User: An exposed tyrosine stands out at this site on barrier-to-autointegration factor. How does the 68-residue minibinder sit against it?

Target: MSSTSQKHRDFVAEPMGEKPVGSLAGIGDVLGRKLEEKGFDKAYVVLGQFLVLRKDEELFREWLKETCGANAKQSRDCSGCLREWCDAFL

Starting binder: SRRERAKELIREVFRLLKRLGIIPPDDERFSDEAVERMAEALVAGMSEEEVDELIEELEEIIEELRAR

Expert: Every structure and binding outcome here is computed, not measured. A binder loop surrounds that tyrosine, target Y44, with I23, P24, D27, R29 and F30. Binder F14 and L17 cover target G48, L51 and V52, while helix 3 passes target R54 and K55. This design is the reference until a mutant improves on it.

User: Would E53->R be expected to raise or lower binding?

Expert: Neither; predicted binding is about the same, so the reference stays. Binder E53 rests against target K55, whereas arginine finds no lasting partner, suggesting that contact matters little here.

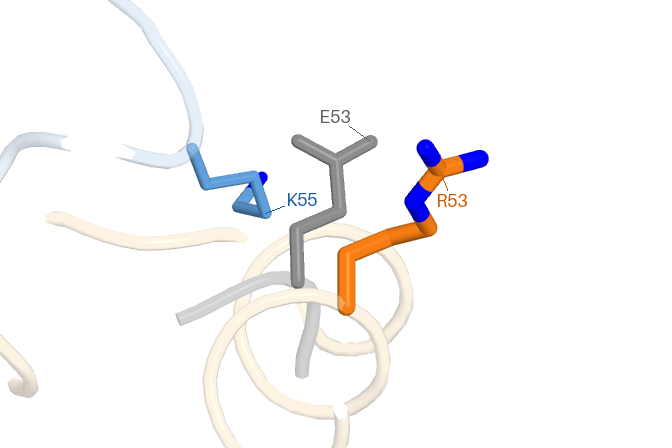
E53->R beside target K55, with the old side chain gray, the new one orange and target residues blue. Dashes in these pictures mark polar contacts in a single prediction; the text goes by what most predictions agree on, which may be fewer bonds.

User: Would F14->M help or hurt the interaction?

Expert: Hurt, by prediction. The ring on binder helix 1 lies over target G48 and V52, and with methionine no reliable pose emerges. Glycine leaves room on a helix surface that a flat ring probably covers better than a flexible chain.

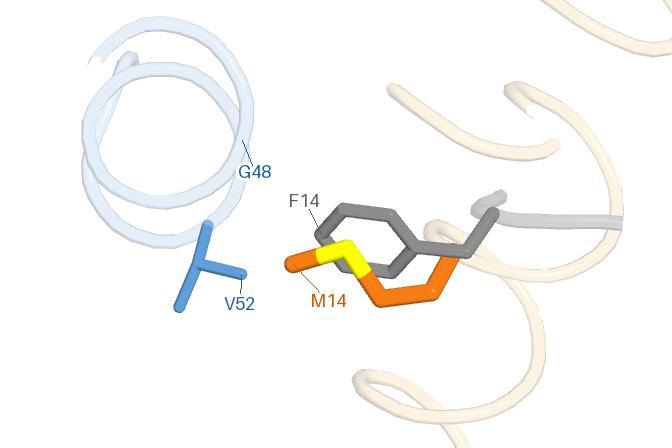
F14->M beside target G48 and V52.

User: Is binding impaired by P24->V/R68->M?

Expert: Yes, predicted binding is impaired. Binder P24 touches target Y44, while terminal R68 hydrogen-bonds to the backbone of target F89 and lies against F89 and L90. The mutant's placement is uncertain, and either edit could be responsible.

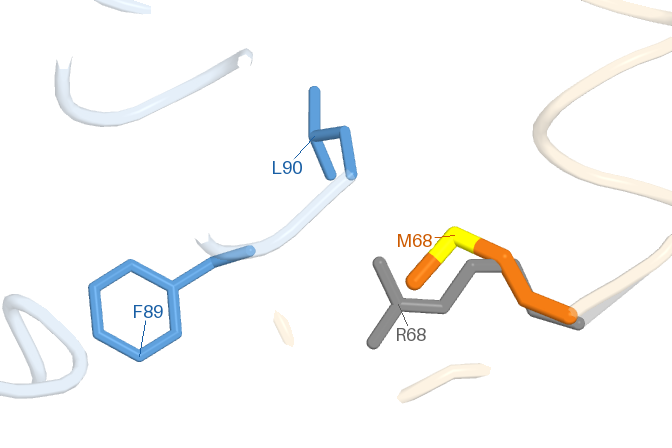
R68->M, laid onto the reference pose, beside target F89 and L90.

User: Would swapping the reference for E57->L improve our hit?

Expert: No, a predicted setback. Binder E57, on helix 3, lies against target R54 and K55; the leucine mutant has no convincing pose. An acid plausibly suits these positive neighbours better.

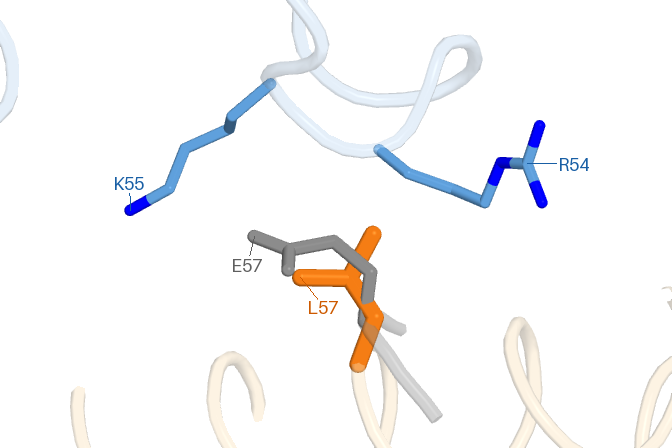
E57->L beside target R54 and K55.

User: What does F14->A do to affinity?

Expert: It reduces predicted affinity. Alanine removes the ring covering target G48 and V52, and the binder no longer docks reliably. Together with methionine, this suggests a need for aromatic bulk.

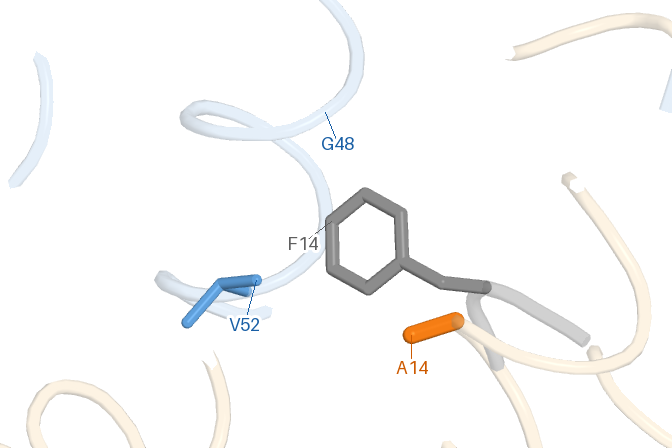
F14->A beside target G48 and V52.

User: Does E57->R weaken binding?

Expert: Yes, it is expected to. A positive side chain replaces the acid beside target R54 and K55. Repulsion is plausible, though the mutant's pose is too uncertain to show it.

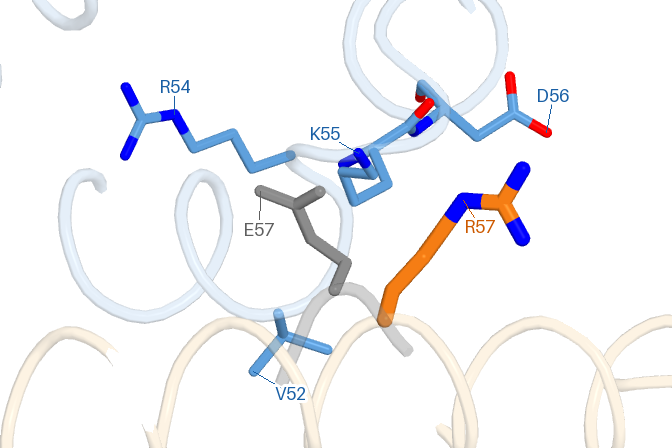
E57->R beside target V52, R54, K55 and D56.

User: Would D27->V be expected to raise or lower binding?

Expert: Lower it, most likely, going by the prediction. In the binder loop, D27 rests against target Y44 and hydrogen-bonds to it; the mutant settles into no clear position. Valine's side chain cannot make that bond, which may explain the loss.

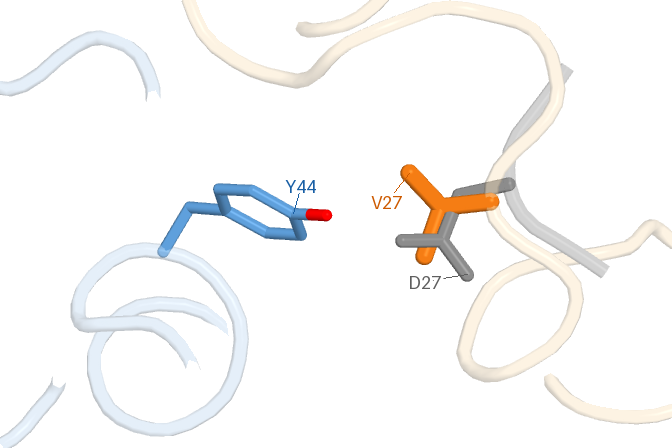
D27->V beside target Y44.

User: Would L54->Q/L58->Q help or hurt?

Expert: Help greatly, by prediction, making this the reference. On binder helix 3, L54 only grazes the target and L58 has no stable contact. Q54 now hydrogen-bonds to target R54 and the V52 backbone, and Q58 to the target's L51 backbone. Amides can satisfy exposed backbone groups as leucine cannot, though neither edit is tested alone. Binder E64 also gains a salt bridge to target K55, which binder E53 leaves.

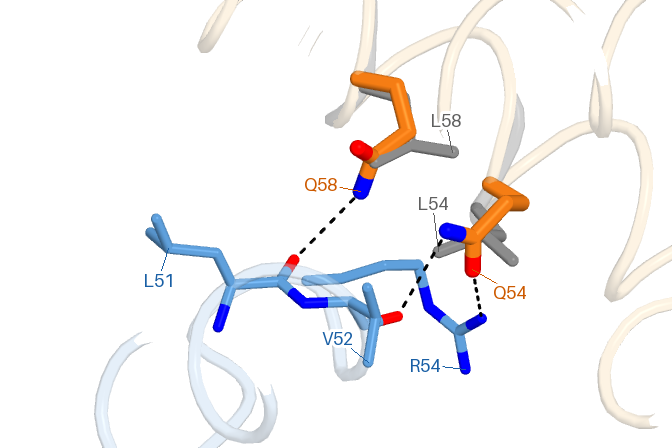
L54->Q/L58->Q beside target L51, V52 and R54.

User: Is binding impaired by Q54->P/R68->V?

Expert: Yes, badly, the predictions say. Proline still touches target R54 and valine target L90, but both positions lose their hydrogen bonds, and proline may strain helix 3. A new salt bridge from binder E57 to target R54 apparently cannot compensate.

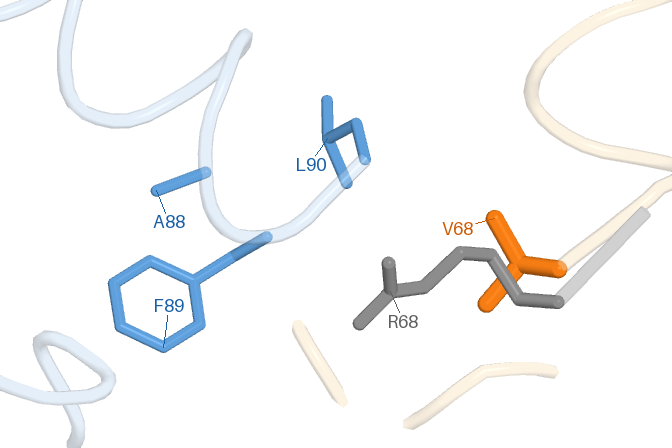
R68->V beside target A88, F89 and L90.

User: Would switching to F30->Y improve our hit?

Expert: Yes, a predicted improvement, and this becomes the reference. In the binder loop, F30 contacts target Y44 and V45. Tyrosine lies against target V45 and G48 and hydrogen-bonds to Q49 and the backbone of V45 and Q49. Its hydroxyl probably adds polar anchoring while the ring still covers the surface.

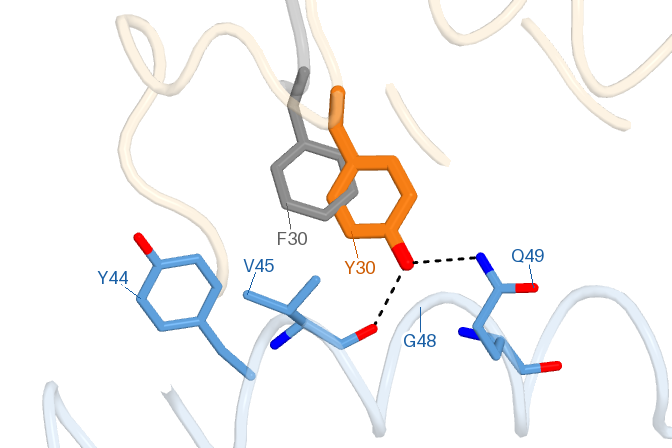
F30->Y beside target Y44, V45, G48 and Q49.

User: What does Q58->H/I61->Y/R68->Y do to affinity?

Expert: It sharply reduces computed affinity. In the reference, binder Q58 bonds to the target's L51 backbone, I61 sits against target L51 and R54, and R68 holds target F89. The mutant has no dependable pose. The rings may crowd the interface, but none can be singled out.

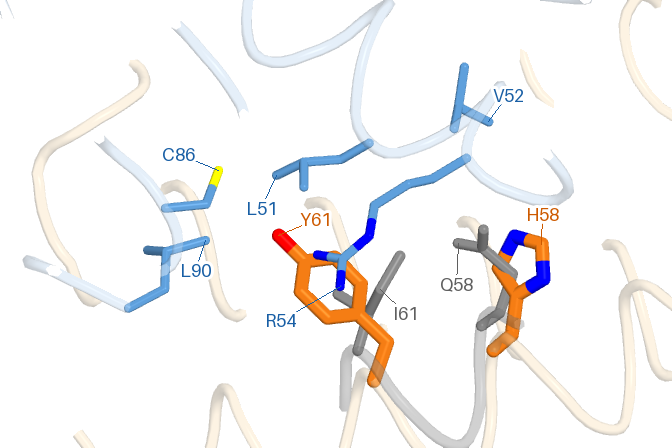
Q58->H/I61->Y, laid onto the reference pose, beside target L51, V52, R54, C86 and L90.

User: Does E64->L/R68->L weaken binding?

Expert: Yes, predicted binding is much weaker. Binder E64, on helix 3, forms a salt bridge with target R54 in this reference; its replacement makes no lasting contact. Binder L68 still touches target L90 but loses F89, including the backbone bond. Both polar losses may contribute.

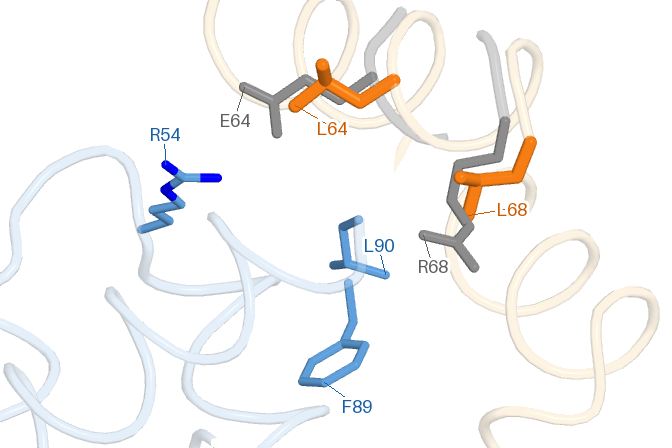
E64->L/R68->L beside target R54, F89 and L90.

User: Would R29->Q/L42->N/E50->M raise or lower binding?

Expert: Lower it, as modelled. Glutamine keeps the binder loop's bond to the target G39 backbone but loses arginine's salt bridge to target D41 and hydrogen bond to Y44. Binder positions 42 and 50, on helices 2 and 3, at most graze the target before and after. Binder I61 trades target L51 for K55, and binder F14 and Q58 gain contacts with target V52. No single cause stands out.

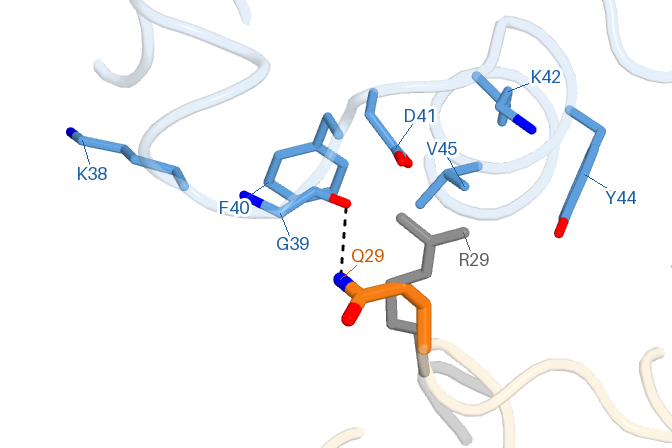
R29->Q beside target G39, D41, Y44 and V45.

User: Would I10->F/R68->Y help or hurt?

Expert: It is expected to hurt greatly. Binder I10, on helix 1, touches target V52, and R68 bonds to the target's F89 backbone. The mutant cannot be placed reliably. Crowding at position 10 or loss of that bond could explain it.

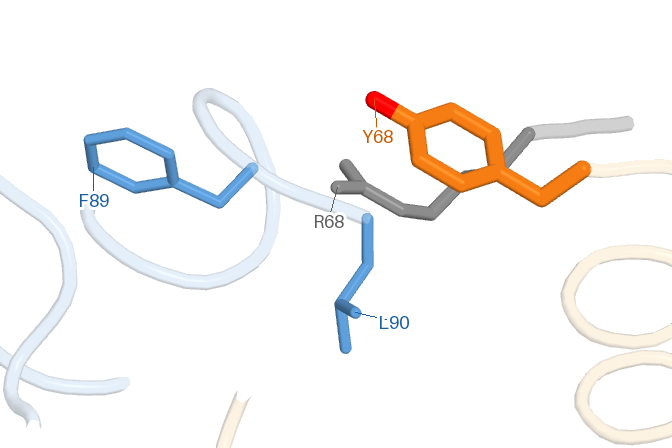
R68->Y beside target F89 and L90.

User: Is binding impaired by R29->Y/M38->Q/E57->G?

Expert: Not at all; predicted binding is enhanced, so this becomes the reference. Binder Y29 gives up arginine's polar bonds to lie across target G39, F40 and V45. On helix 2, Q38 exchanges methionine's contact with target V52 for a hydrogen bond to target Q49. G57 only brushes target R54, where glutamate lay against R54 and K55, and binder E53 now forms a salt bridge with R54. That might offset the lost acid, but the edits' contributions cannot be separated.

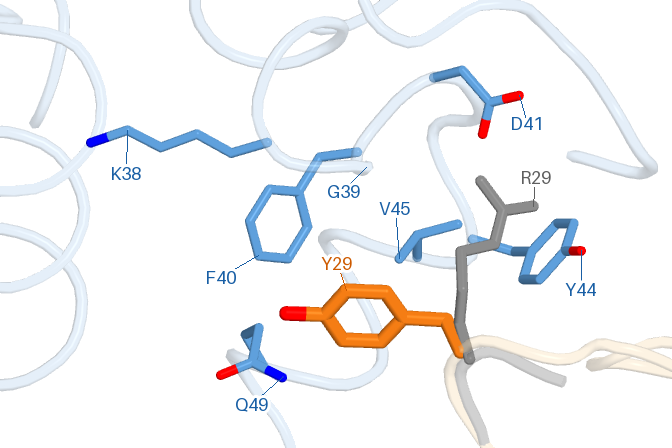
R29->Y beside target G39, F40, D41, Y44 and V45.

User: Would swapping the reference for F14->T/P24->F/E53->Y improve our hit?

Expert: No, a large predicted setback. The edits remove the binder's ring over target G48 and V52, its proline against target Y44 and its salt bridge to target R54, leaving no trustworthy pose. This fits the other F14 mutants, though all three edits may contribute.

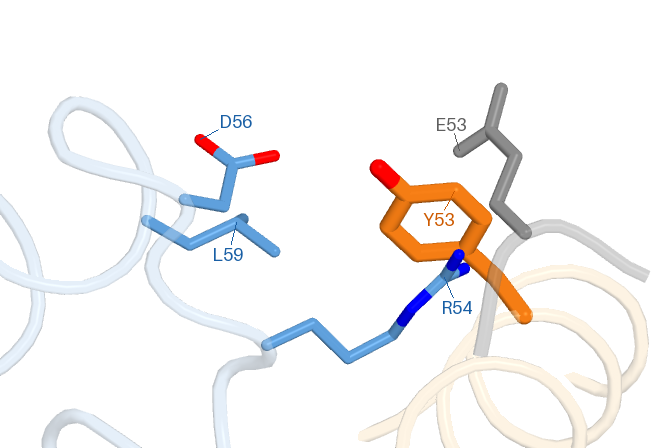
E53->Y beside target R54, D56 and L59.

User: Which design comes out best, and what does this target want?

Expert: The best carries R29->Y/F30->Y/M38->Q/L54->Q/E57->G/L58->Q. It has a confidently modelled interface and is predicted to bind far better than the start.

Final binder: SRRERAKELIREVFRLLKRLGIIPPDDEYYSDEAVERQAEALVAGMSEEEVDEQIEGQEEIIEELRAR

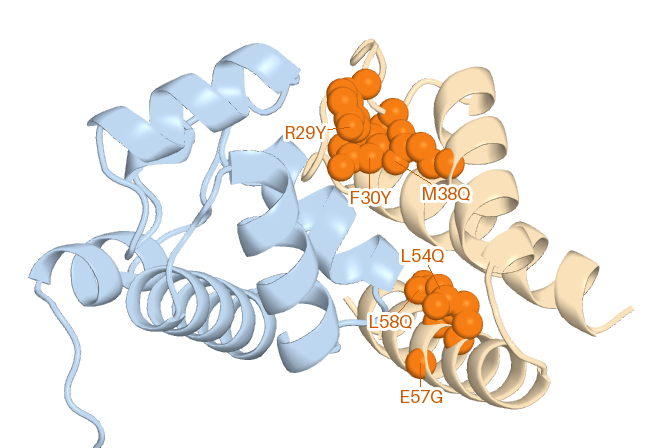
The whole final complex, with the target pale blue, the binder pale orange and side chains that differ from the start as orange spheres.

The predictions favor nonpolar cover over the target helix from Y44 to V52, bordered by hydrogen bonds. On the binder, that means an aromatic F14 over target G48 and V52, and a tyrosine at 30 reaching target Q49 and nearby backbone. Binder I23, P24 and a hydrogen-bonding D27 surround target Y44, while L17 and I61 cover target L51.

They also favor binder glutamines at 54 and 58, as a pair, bonding to the backbone of target L51 and V52, with acids at binder 53 and 64 facing target R54 and K55. Binder Y29, Q38 and G57 are supported only as a set. Binder R68 appears worth keeping for its bond to target F89: every mutant replacing it fares worse, though none changes it alone.

The predictions argue against removing the ring at binder 14, putting valine at 27 or leucine or arginine at 57, and combining edits that strip the polar contacts of helix 3 and the terminus.